# Designing a minibinder against a Hyphomicrobiales M10 metallopeptidase domain

The starting design is a 73-residue minibinder that lays its first strand alongside a strand of its target, a peptidase M10 metallopeptidase domain-containing protein from Hyphomicrobiales. Every structure and every effect on binding described here comes from computation, not experiment.

Target sequence: MAIPWEDKVRDRNPKQLTIFVAPTLNKPWRRAFDDALNTFNQLSQDNRLGVTLVAPENAAKPDPNGDGGADVHFDMGKGDITFSALGQDFQIKNFPATGMHGKTQLLHSRVANQGERIRKAFVYVPQTPMVTAQMAVGRGKFKDVQREVGHGIKHFIAAHELIHVCGLDNSDHTKYGPDADLFIEQPQPFSGDFNKPDDDRLVLHNPATPQPQVLAPPIFLKKAVADMIRDNWK

Starting binder: MKIKEIRELIRKLIKELIKEIVKELNVELEKKEELWAENDNQLPDIFKIIFKDKDTGKKFKLKINIKTIEIIE

The predicted pose of the binder on its target:
Amino acid sequence: MAIPWEDKVRDRNPKQLTIFVAPTLNKPWRRAFDDALNTFNQLSQDNRLGVTLVAPENAAKPDPNGDGGADVHFDMGKGDITFSALGQDFQIKNFPATGMHGKTQLLHSRVANQGERIRKAFVYVPQTPMVTAQMAVGRGKFKDVQREVGHGIKHFIAAHELIHVCGLDNSDHTKYGPDADLFIEQPQPFSGDFNKPDDDRLVLHNPATPQPQVLAPPIFLKKAVADMIRDNWK
Amino acid sequence: MKIKEIRELIRKLIKELIKEIVKELNVELEKKEELWAENDNQLPDIFKIIFKDKDTGKKFKLKINIKTIEIIE
């Protein structure tokens, strides 16, 4: 079930979340994040979601001791990740640096006589997400090898987490099936050609067919997902 | 050891502590805010409570972080 941000955020005009991008984010992930940000804002315009995202270069990190700074922290993750809020350290344990998806960790609040709200969000993407890619080894034969995913998969991972930042949780995912969108439930394996990382694909298993579906990472929202975001930001 | 159960008992005791403060110190409960960072859990880690003195109107704040409670052997 979608969770609204606190009223002081939802009452902004325009409704906008600020993102602090950690300086530790490497260049490939920074490019993927920039594309994901543009993708989200285009989807927001096209679907009238009512919320936009910005990552100003002068954004301050979320204040570890208070409510100041950006609304969102975006970084890569590996192993035990520490983030700080309200004068306390919190941990995400055993984050898989080679995994197939990111994590959006929310700082939740509840004020008396009100439901749950989001105060801050901490987003971590895998440092080196991996794909099993086919490599030609001569004479028409192929070998499966592991390598880091291409840009399209990183774009998809980052954009998927930005949907979570808007207040949608795991129960709100598009369920496995033929109609995958950006917010498809995880994990979905990746597949690729070793020499063509920008063409890396999702692999969807459809129980109605003997062959898995292999598709480009979807960078669109189904109506149901767009409606949930719009309703959450009214 | 059952640190999760101890923390849950402490959450119950915080509710009683608030009642006792209101009763004994002639204050009003102005605001209670609960915060947590675990997405699939609504068990608070941090309580931020504002009391208002009934005589002076002065506000004071209590912050309780139950995650700092550790088992020490």

Binder K32, E34 and W36 form backbone hydrogen bonds with target A112, R110 and H108. Binder L35, A37 and I46 rest against a hydrophobic patch made of target F83, L86 and F90. Each step substitutes binder residues in the parent sequence, the best design so far. Residues numbered above 73 always belong to the target.

## The second and third strands

Q: What happens with P44I in the second strand and E70K in a loop?

A: The pair is predicted to boost binding greatly and becomes the parent sequence. P44 only grazes target R110, whereas I44 lies against L86, Q88 and F90 in a shifted pose. Isoleucine suits both a strand and a hydrophobic patch, and position 70 makes no lasting contact either way. P44I is thus the likelier cause, though it is not tested alone.

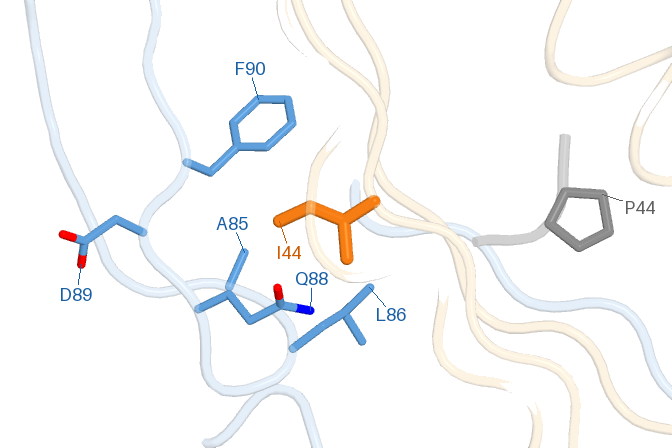
P44I near target L86, Q88 and F90, with the old binder laid onto the new pose, the old side chain gray, the new one orange and target residues blue. Here and below, any dashes link polar atoms that lie close in one sampled model; only those that persist from model to model count as bonds in the text.

Q: What about K67L in the third strand, with E73D at the chain's end?

A: Predicted binding holds level, so the parent sequence stays. L67 still touches target Q88 but lacks the backbone hydrogen bond of K67, and D73 loses the salt bridge E73 makes with K93. Neither bond seems essential.

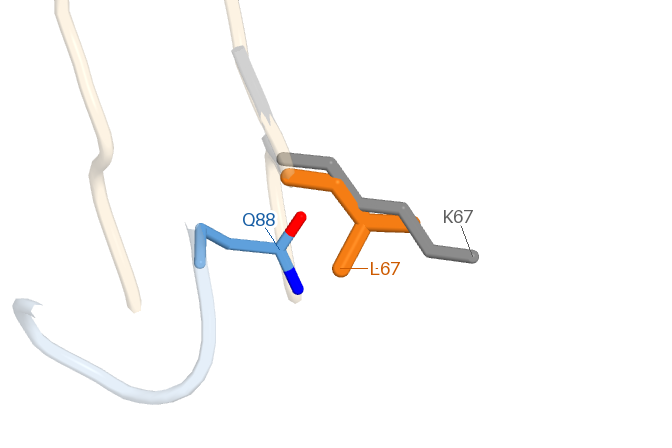
K67L beside target Q88.

## The first strand and its neighbours

Q: How does the first strand take a charge reversal, K32D?

A: The design is more likely to bind, by the model, and D32 is carried forward. The backbone bond to target A112 persists, while D32 adds side-on contact with A112 and a salt bridge to R110. Binder E34 also regains a salt bridge to R110 lost in the first step. Removing a positive charge near this arginine plausibly helps.

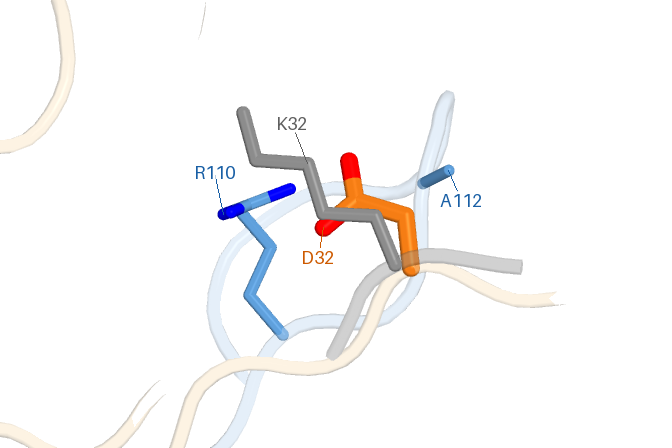
K32D with target R110 and A112.

Q: Does neutralising the next residue with E33Q matter?

A: The model sees no real change, and E33 stays. Glutamine gives up a salt bridge with target R119 and leans on V111 instead, perhaps an even trade.

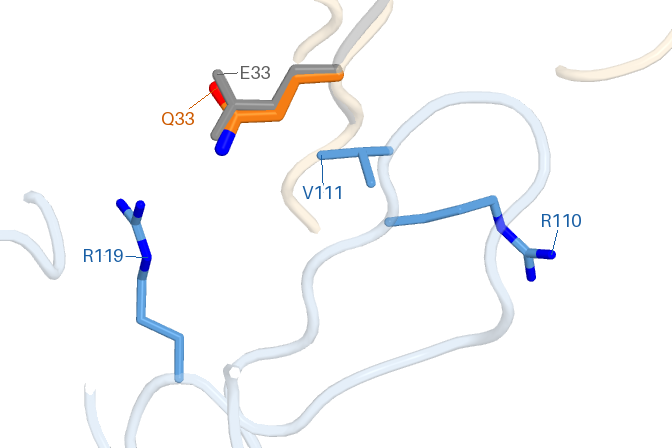
E33Q with target R110, V111 and R119.

Q: What follows from R11K in the first helix together with E34I?

A: A large predicted loss follows, and both are dropped. I34 keeps the backbone bond to target R110 but loses the glutamate's salt bridge and packing. K11 stops packing against R110 while remaining a positive charge nearby. Losing the acidic partner for R110 is a likely explanation, but the substitutions are not separated.

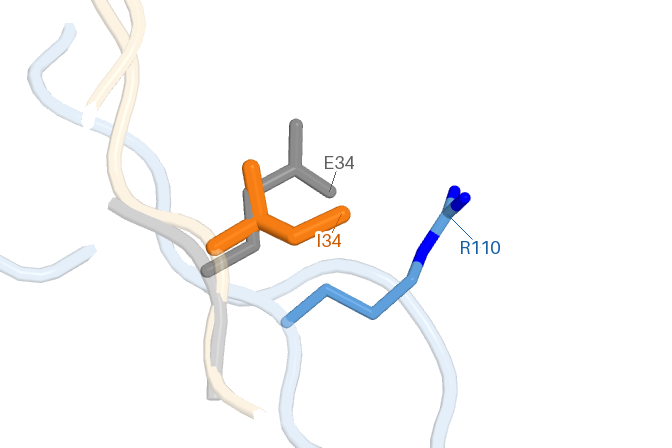
E34I beside target R110.

Q: What does a larger side chain, A37I, do in the first strand?

A: It is expected to make a stronger binder and joins the parent sequence. In this pose alanine touches only target F90, while isoleucine reaches F83, A85, F90, Q105 and L107. The branched side chain appears to fill a largely hydrophobic space that a methyl group leaves open.

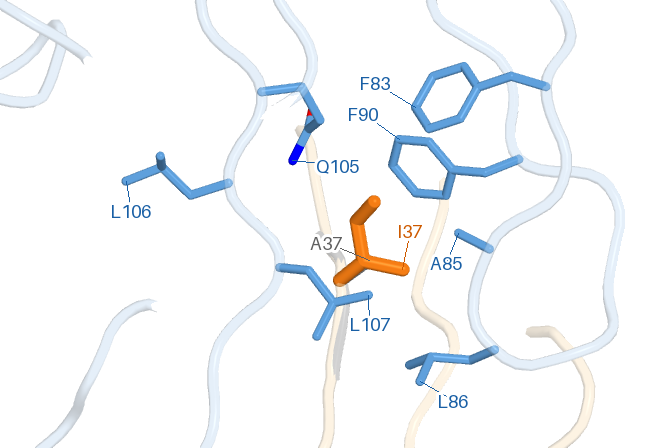
A37I among target F83, A85, F90, Q105 and L107.

Q: How does E33L fare, combined with I72D in the terminal loop?

A: The result is a predicted gain, and both are kept. E33 pairs with target R119 but also sits near the like charge of target E6. L33 has neither interaction and only brushes S109, R110, V111 and R119. D72 comes into faint contact with K93, where I72 has no stable partner, and binder I37 now reaches F122. These contacts do not clearly explain the gain, and since E33Q is neutral, charge removal alone seems insufficient.

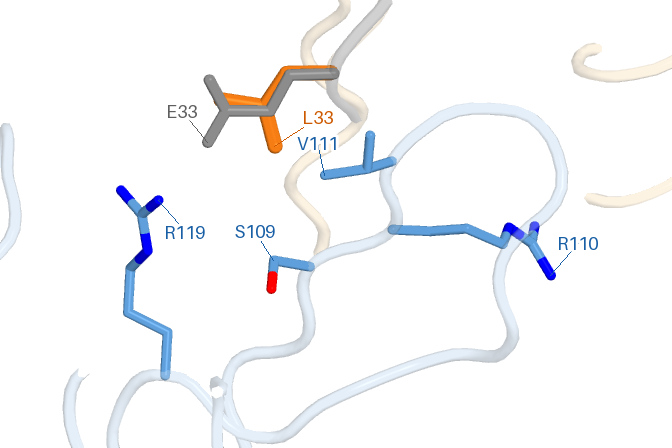
E33L with target S109, R110, V111 and R119.

## Around the second strand

Q: What comes of N41T in a loop and Q42N at the start of the second strand?

A: Binding is predicted to stay much the same, and neither is adopted. T41 lies against target K93 as asparagine does. N42, like glutamine, touches F90 and hydrogen-bonds to the backbone of Q91.

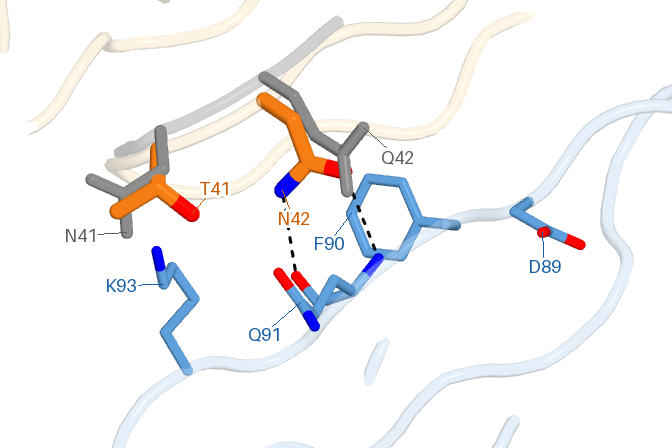
N41T and Q42N with target F90, Q91 and K93.

Q: What if the second strand is trimmed by I46V?

A: There is no appreciable predicted effect, so I46 remains. Valine still meets target L86, suggesting that isoleucine's extra carbon adds little.

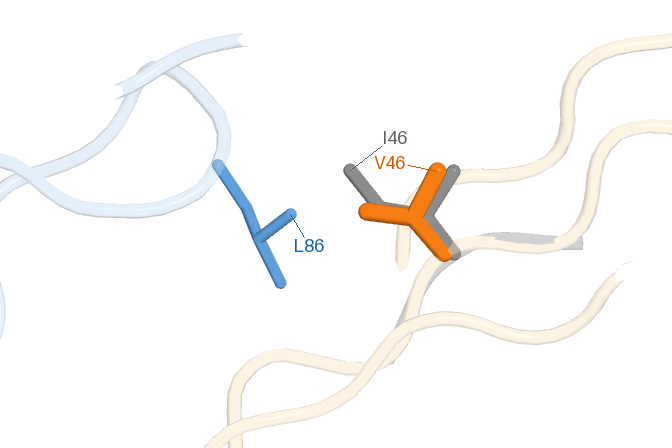
I46V against target L86.

Q: What does N41T do alone?

A: By the model, this design is about as likely to bind, and it is set aside. Threonine only skims target Q91 and K93, so asparagine's closer contact with K93 seems dispensable.

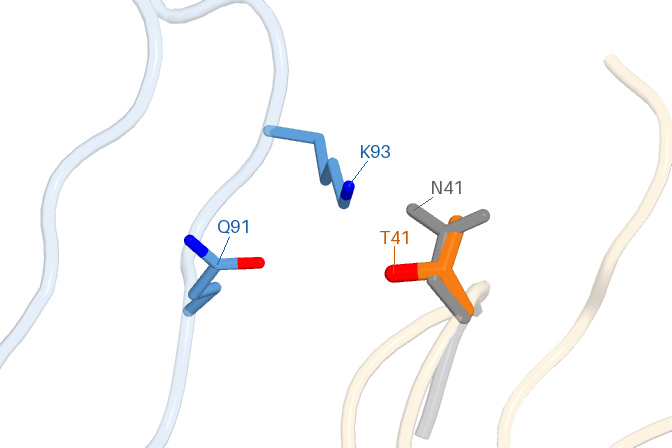
N41T near target Q91 and K93.

Q: And Q42N alone?

A: Predicted binding is essentially unchanged, and Q42 stays. The shorter amide preserves the contact with target F90 and the bond to the Q91 backbone. Neutral alone as well as together, these substitutions show no sign of masking each other.

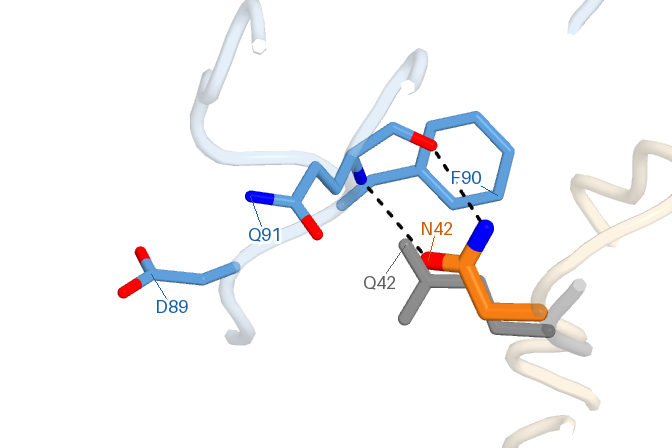
Q42N with target F90 and Q91.

## The flanks of the interface

Q: What is the effect of K31Y in the first strand and D45Q in the second?

A: Neither a gain nor a loss is predicted, and the parent sequence stands. In the current pose, neither position holds a lasting contact with the target before or after substitution, which probably explains the indifference.

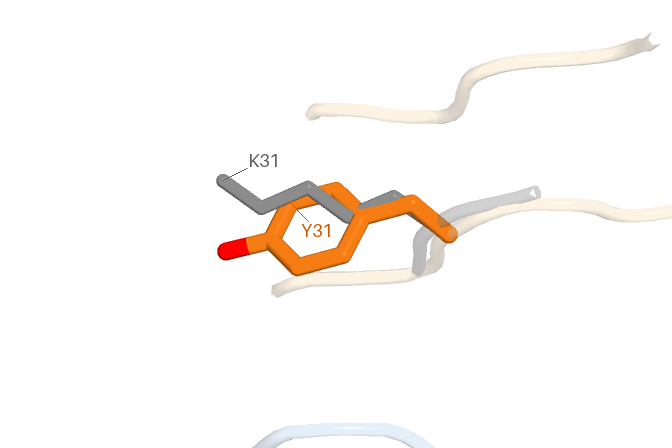
K31Y, with no target residue close enough to be drawn.

Q: How does N65D play out in the binder's third strand?

A: An equally good binder is expected, and the substitution is not kept. Aspartate loses asparagine's hydrogen bond to target Q88. That bond comes and goes across other steps, so it is probably a minor one.

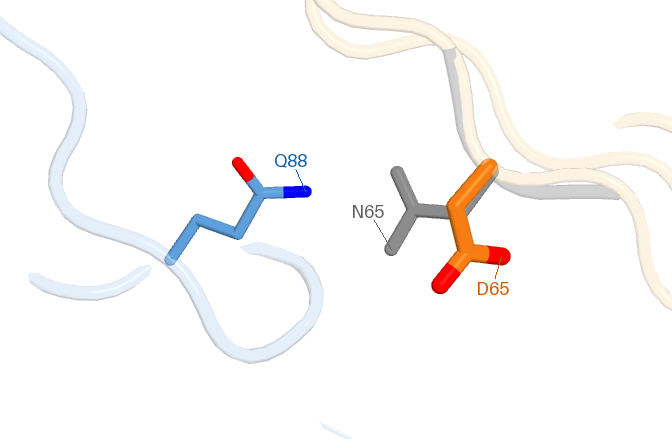
Binder substitution N65D near target Q88.

Q: What happens when position 32 turns hydrophobic with D32L?

A: Computed binding hardly moves, and D32 is retained. Leucine keeps both the backbone bond and the packing with target A112. Aspartate's salt bridge to R110 is already absent in this parent sequence, so the earlier predicted gain may owe more to removing lysine than to adding an acid.

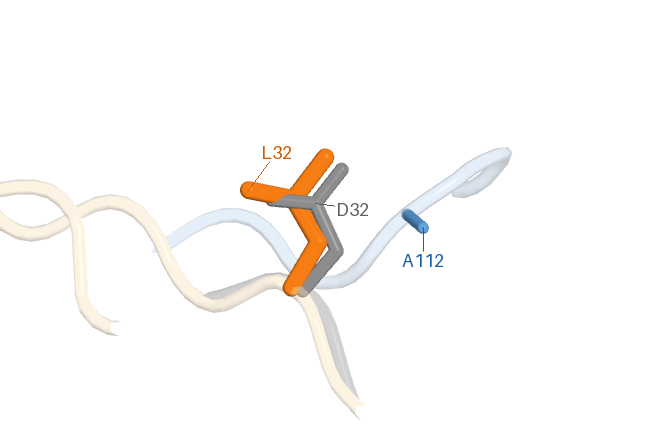
D32L beside target A112.

Q: What does reversing a helix charge with R11D do?

A: The prediction is a draw, leaving R11 in place. Arginine lies against target R110 despite their like charges, while aspartate forms a salt bridge with it. Better electrostatics may simply offset lost packing.

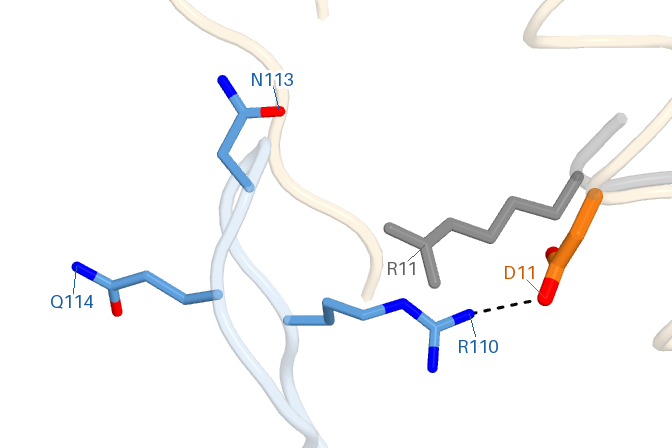
R11D with target R110, N113 and Q114.

## The interface as a whole

The best design carries K32D, E33L, A37I, P44I, E70K and I72D. It is expected to be a far stronger binder than the start, and its interface is modelled with confidence.

Final binder: MKIKEIRELIRKLIKELIKEIVKELNVELEKDLELWIENDNQLIDIFKIIFKDKDTGKKFKLKINIKTIKIDE

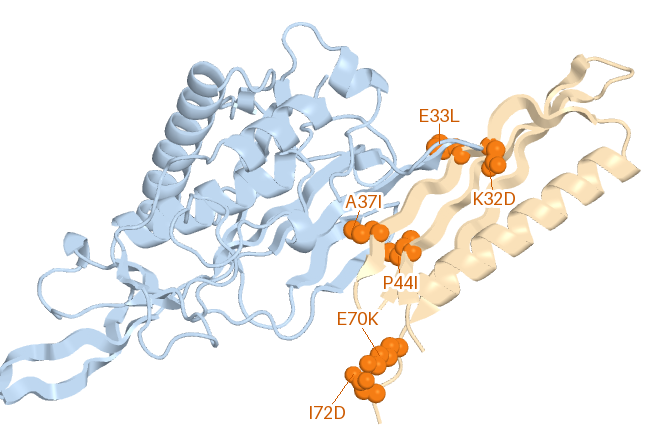
The final complex, with the target pale blue, the binder pale orange and side chains that differ from the start as orange spheres.

The predictions favor a binder that pairs its backbone with target H108, R110 and A112 through positions 36, 34 and 32, while covering the patch around F83, L86 and F90 with hydrophobic side chains. Isoleucine at 37 has the most direct support, and isoleucine at 44 belongs to the pair with the largest predicted gain. Position 46 accepts isoleucine or valine, and 42 either amide. L35 and W36 make broad contacts but are never varied.

Near target R110, the predictions favor keeping glutamate at 34, with aspartate or leucine at 32. They argue against lysine at 32, alanine at 37 and, less directly, proline at 44 or isoleucine at 34. Peripheral polar contacts, such as those from binder positions 65, 67 and 73, appear to count for little.